The target is an acylphosphatase from Niabella, a small enzyme of a family that hydrolyses acyl phosphates. The site is a patch of loops and strands, much of it near the end of the chain, where aromatic side chains lie alongside exposed backbone.

Target sequence: MITTQITIKGSTIRHMLQKSLQQKAEELEITGTMKVDKDHSITLVATGNKDDLERYIAWCAAAATEHGVAVTETRNLGFKAFYNFSLT

The starting design, a helical minibinder of 89 residues: SSEEEEFLEEFEDPEEHINQLKINIARFEALLKSGKVKSEEGKRGGRKILRFYRNLIRKLKKREIPPSKAEELNEEFLKLVREFRKATQ

In silico complex, binder last:
């Protein structure tokens, strides 16, 4: 597991969750992208080493629950190389 | 499932990945030209990242990245990113 797509859905996804997702990614040396769709869902594409990526996925699930929303999908992708973690 | 099926699952769309890499190269080149990377160590690290991206595009076009190779490439690239970040802090 090198690159994972993480989808977060719920009735309201707050700006503070988005900021926290970015900050935690940087802390764990996760690179990739975050997209906020029109239905307010968040799609993350996250690349990292196995241990850090597993920690990030688990942290995202916990953080989403804390904000009243949920990770609804995690899907392994092929390796994708990003030099930072950016909003798209 | 065969090794080929696992390989294809990890590279869902190699052309999409190549297009993303081209975008990353353009953005990274702009960063290097912006003057924000001042140290020679930072400039060298930046050139290594650009070289890695260009080599990765070549490998994707030739389908030279099986799952075991992808792990090695990921570790190599993360090391380059760490070195670049250190040199620009």

The site includes the target's stretch from L77 to Y83, together with I2, E29, G48 and N49. Each trial changes the best binder so far, called the reference, and is compared with it. The structures and binding effects described here may be plausible, but all are computed and none is measured.

## Trial 1: F77→M

What does F77→M do in the binder's fourth helix? Predicted binding is greatly reduced. The phenylalanine rests against target A81, F82 and Y83, whereas the methionine variant has no reliable placement on the target. A flexible chain probably cannot stand in for the broad, flat ring.

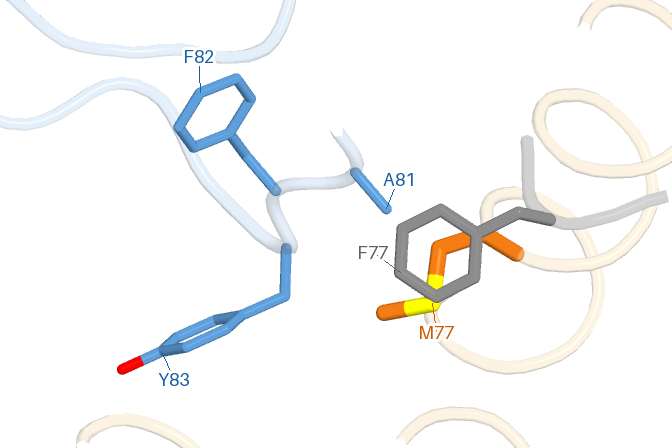
F77→M beside target A81, F82 and Y83, with the old side chain gray, the new one orange and the target's residues blue. Only one of the repeated predictions is pictured each time, with dashes for its possible hydrogen bonds; the text goes by what most predictions agree on, which may be fewer bonds.

## Trial 2: E10→Y and R27→M

How does the binder fare with E10→Y in helix 1 and R27→M in helix 2? It is predicted to bind worse. E10 has no lasting contact with the target, and R27 only grazes target Y83 and S86. The variant's position is uncertain, and neither change can be blamed alone.

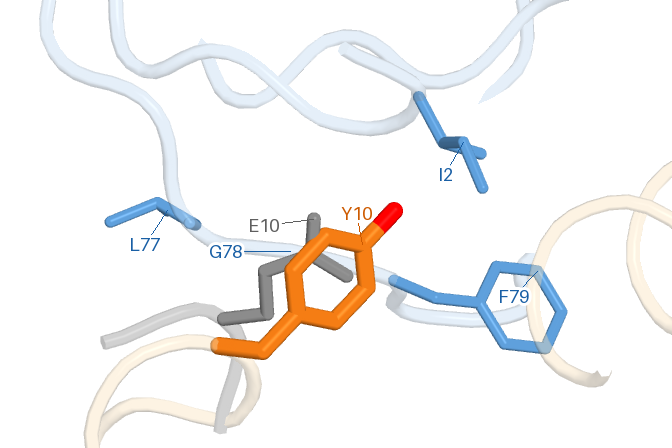
E10→Y with target I2, L77, G78 and F79.

## Trial 3: L78→F

What follows from L78→F in helix 4? Predicted binding is sharply reduced. Leucine lies against the target loop at G48 and N49, and with phenylalanine no dependable complex emerges. The ring may be too bulky to sit so close to that loop.

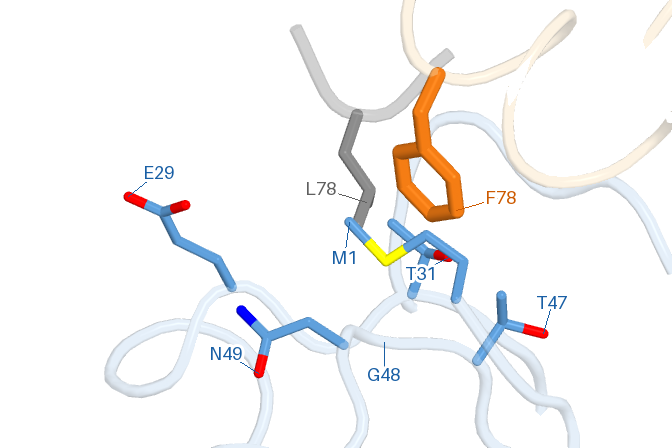
L78→F among target M1, E29, T31, T47, G48 and N49.

## Trial 4: E10→Q and E12→Y

What if E10→Q is paired with E12→Y in the following loop? This variant is predicted to bind far worse. Of the two glutamates, only E12 brushes the target, at L77, and the new side chains cannot be placed with confidence. Such sparse contacts do not explain the drop.

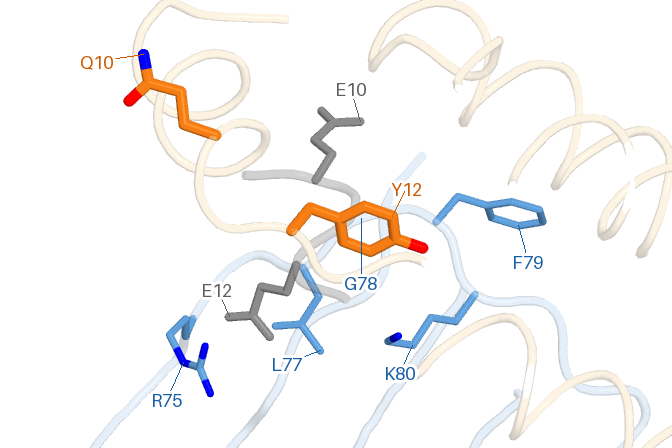
E12→Y and E10→Q with target R75, L77, G78, F79 and K80.

## Trial 5: E9→Y

Does E9→Y in helix 1 make a difference? Yes, predicted binding is much reduced. The glutamate only skims target G78, yet the tyrosine variant has no convincing bound arrangement. The contacts leave the cause unclear.

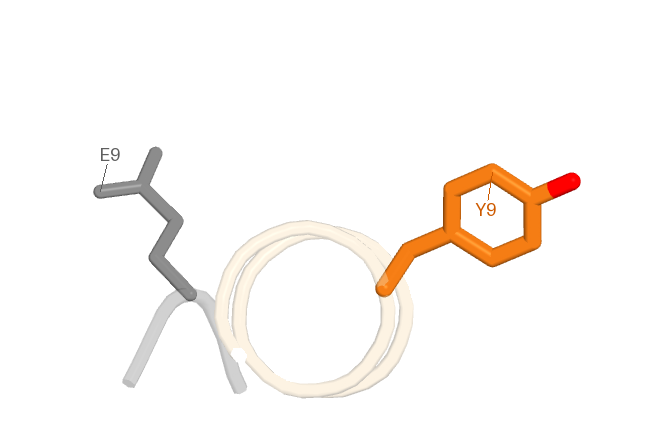
E9→Y laid onto the reference's pose, with no target residue close enough to draw.

## Trial 6: E10→F

What comes of E10→F in helix 1? Predicted binding is greatly improved, and this becomes the reference. Where glutamate has no steady partner, phenylalanine settles against target G78. Glycine leaves its backbone exposed, which plausibly gives a nonpolar ring a flat place to rest.

Tyrosine offers a ring too, but in trial 2 it comes with a hydroxyl and with R27→M. Either could account for the different result.

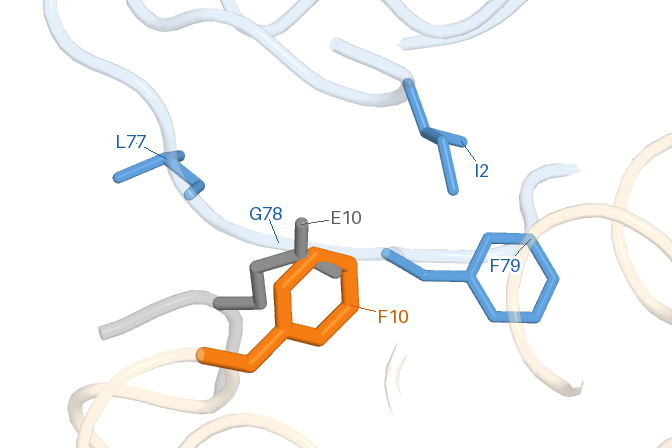
E10→F with target I2, L77, G78 and F79.

## Trial 7: F28→M

How does F28→M in helix 2 turn out? The design is predicted to bind better, so the change is carried forward. Both side chains lean on target Y83, but with methionine present, binder R27 and I49 also close in on that tyrosine. The more flexible residue may let its neighbours fit around the ring.

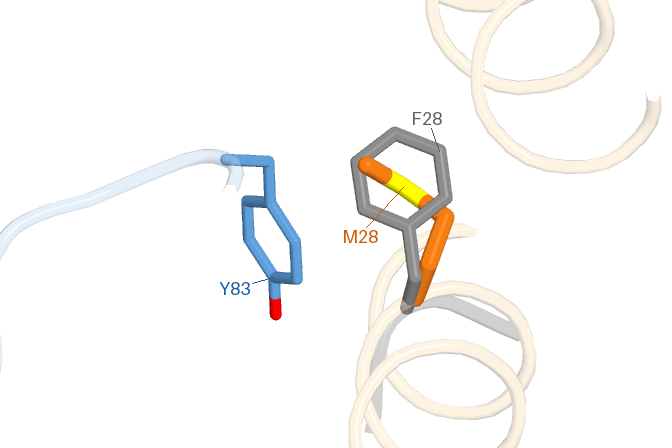
F28→M next to target Y83.

## Trial 8: N74→R

What is the effect of N74→R in helix 4? Predicted binding is strongly reduced. Asparagine fits against target I2 and F79 and hydrogen bonds to the backbone of G48. Arginine still meets F79, but otherwise turns to target M1, touching it and bonding to its backbone.

Binder L78 also picks up M1, while F10 leaves target G78, and binder F11 and F52 leave target F79. The longer side chain appears to shift the binder on the site.

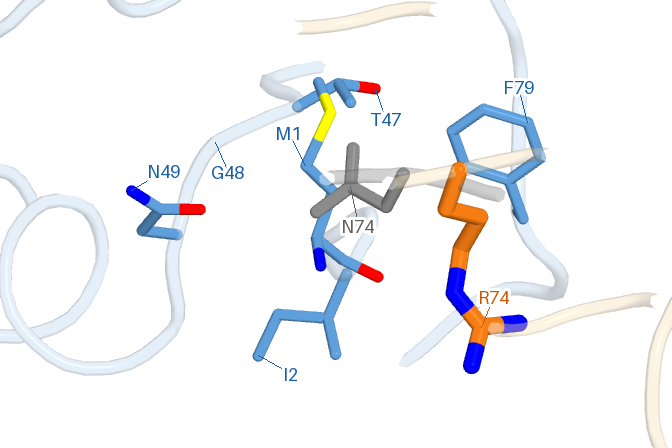
N74→R with target M1, I2, T47, G48, N49 and F79.

## Trial 9: R27→E

What does reversing a charge with R27→E do in helix 2? Predicted binding is essentially unchanged, and the reference keeps R27. Arginine lies along target Y83 and hydrogen bonds to S86, whereas glutamate hardly reaches Y83. Binder F84 gains contact with that tyrosine, so the arginine's interactions seem either dispensable or compensated.

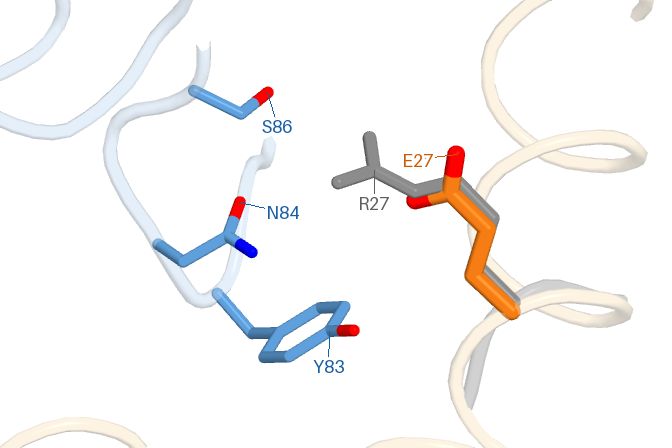
R27→E near target Y83, N84 and S86.

## Trial 10: N74→E

How does an acidic side chain, N74→E, fare in helix 4? The variant is predicted to bind far worse. Like arginine, glutamate keeps target F79, gives up I2 and bonds to the backbone of M1 instead of G48. Binder F10 again loses target G78, and binder F52 and L56 lose target F79. Similar results from opposite charges suggest that asparagine's short, neutral amide is what matters.

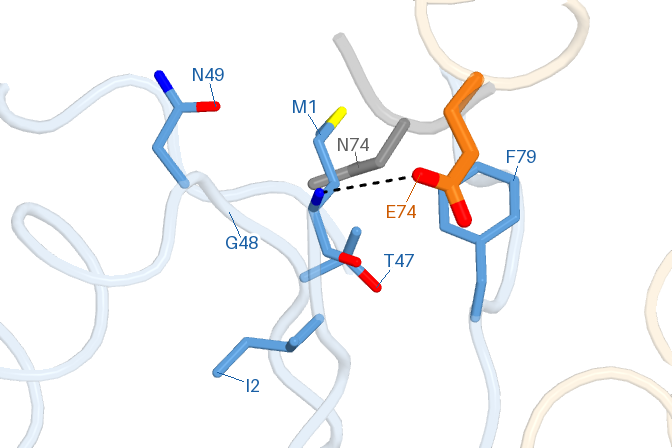
N74→E with target M1, I2, T47, G48, N49 and F79.

## Trial 11: L31→E and F77→Y

What happens when L31→E in helix 2 joins F77→Y in helix 4? Together they leave predicted binding greatly reduced. At binder position 31, a faint touch on target Y83 becomes a hydrogen bond. The new tyrosine keeps target A81 and F82, exchanges Y83 for F79 and bonds to the backbone of F82.

Binder H17 gains a bond to the target's A81 backbone, but binder Y53 loses its own, and L56 and E71 part from target F79 and I2, respectively. The new hydrogen bonds apparently do not repay the disruption.

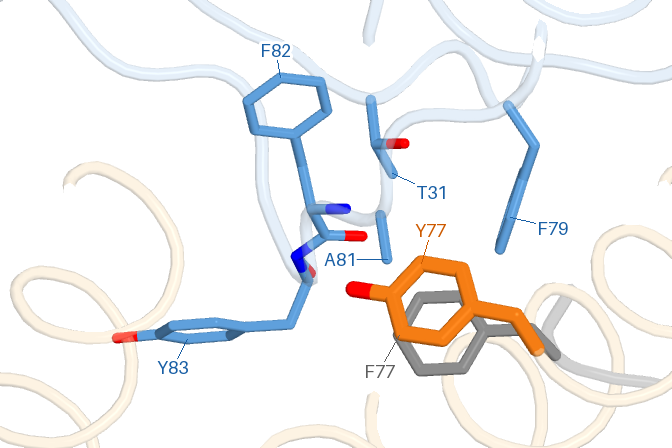
F77→Y with target T31, F79, A81, F82 and Y83.

## Trial 12: F77→Y

What does F77→Y do alone? It is predicted to make binding far worse. Phenylalanine's fit against target A81, F82 and Y83 gives way to a poorly defined complex, perhaps because the added hydroxyl is hard to accommodate. This change could be enough to explain trial 11, though the effect of L31→E remains unknown.

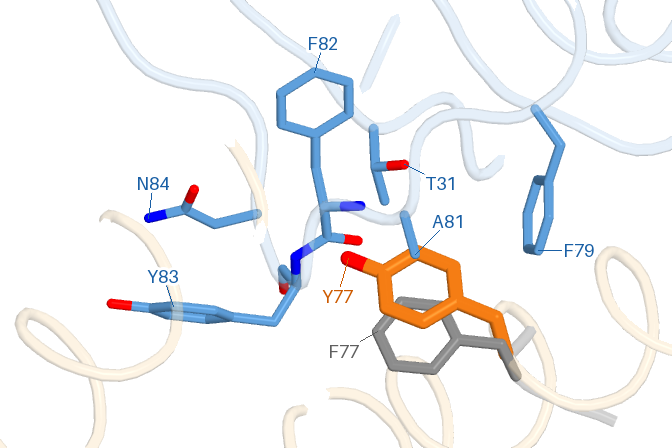
F77→Y laid onto the reference's pose, with target T31, F79, A81, F82, Y83 and N84.

## Trial 13: F11→Y and N24→M

Where do F11→Y in helix 1 and N24→M in helix 2 lead? Predicted binding is improved, and both enter the reference. Binder position 11 goes from resting on target F79 to scarcely meeting it. Position 24 trades a hydrogen bond to the target's A81 backbone for nonpolar contact with F82 and Y83.

Binder Q20 now bonds to that backbone and also lies against target K80. Methionine suits aromatic neighbours, but this trial cannot divide the credit between the changes.

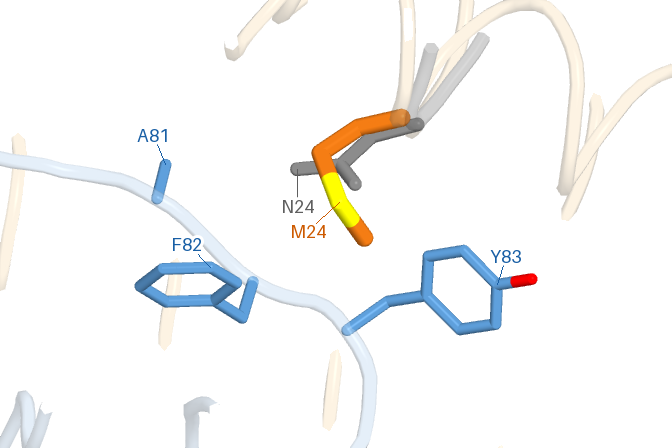
N24→M beside target A81, F82 and Y83.

## Trial 14: F77→V

How does the smaller side chain of F77→V do in helix 4? Predicted binding is heavily reduced. No trustworthy placement is found, and valine is probably too short to span target A81, F82 and Y83 as phenylalanine does. Taken with methionine and tyrosine, this suggests that precise shape matters as well as nonpolar character.

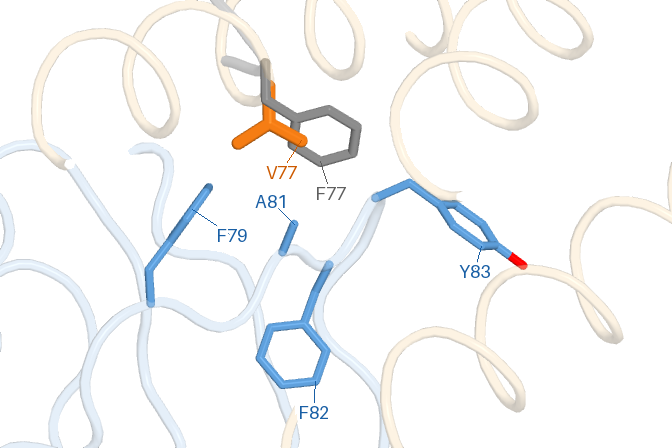
F77→V laid onto the reference's pose, with target F79, A81, F82 and Y83.

## Trial 15: Y11→F

What happens on reverting with Y11→F while keeping M24? Predicted binding is about the same, so Y11 stays. Phenylalanine restores fuller contact with target F79, while binder Q20 loses its bond to the target's A81 backbone. Since either ring serves here, N24→M is the likely source of the gain in trial 13.

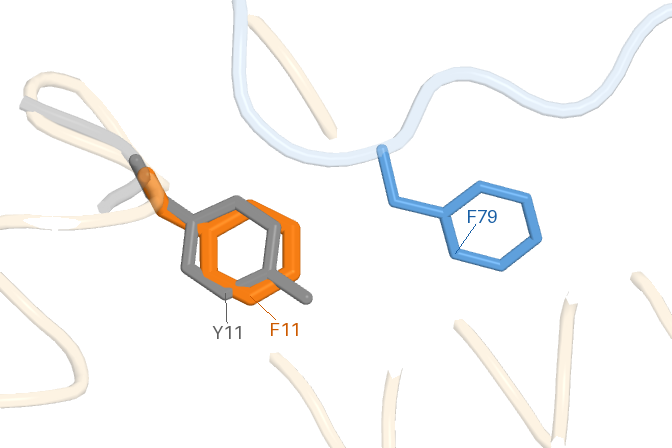
Y11→F next to target F79.

## Trial 16: E71→V

Does E71→V in helix 4 alter the picture? Predicted binding is effectively unchanged, and the reference retains E71. Glutamate and valine both sit against target I2, so this contact does not seem to depend on charge.

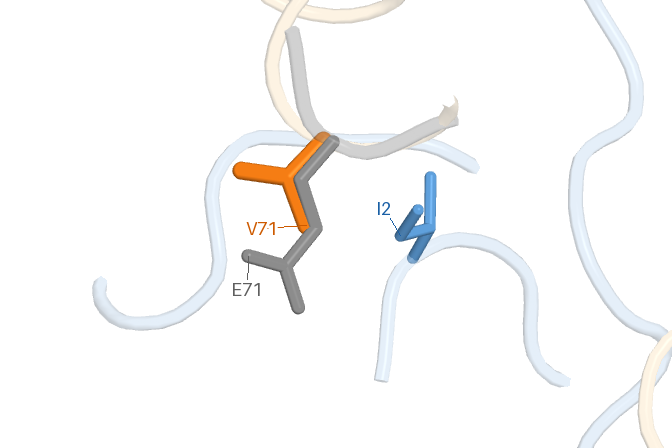
E71→V next to target I2.

## What this target wants

The best design overall comes from trial 13. It carries E10→F, F11→Y, N24→M and F28→M, and is predicted to bind far better than the start, in a confidently modelled complex.

Its sequence: SSEEEEFLEFYEDPEEHINQLKIMIARMEALLKSGKVKSEEGKRGGRKILRFYRNLIRKLKKREIPPSKAEELNEEFLKLVREFRKATQ

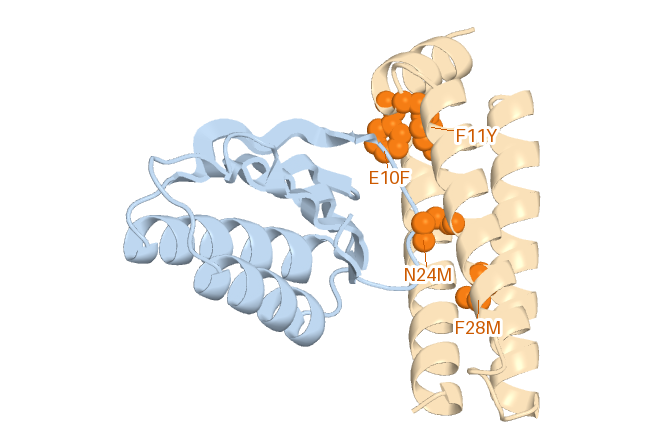
The whole final complex, with the target pale blue, the binder pale orange and the side chains that differ from the start as orange spheres.

The predictions favor a close nonpolar fit along the target's G78 to Y83 loop. On the binder, that means phenylalanine at 10 over target G78, phenylalanine at 77 across target A81 to Y83, and flexible methionines at 24 and 28 around target Y83. Leucine at 78 suits the neighbouring target loop at N49.

They also favor asparagine at binder position 74, bonding to the backbone of target G48. Binder H17, Q20 and Y53 supply further bonds to the target backbone, and binder E12, E16 and R82 form salt bridges with target R75, K80 and E29, respectively, though no trial isolates their contributions.

The changes to avoid, by these predictions, are methionine, tyrosine or valine at binder position 77, longer charged residues at 74, phenylalanine at 78 and tyrosine at 9. Positions 11, 27 and 71 look more forgiving, at least for the single changes tried.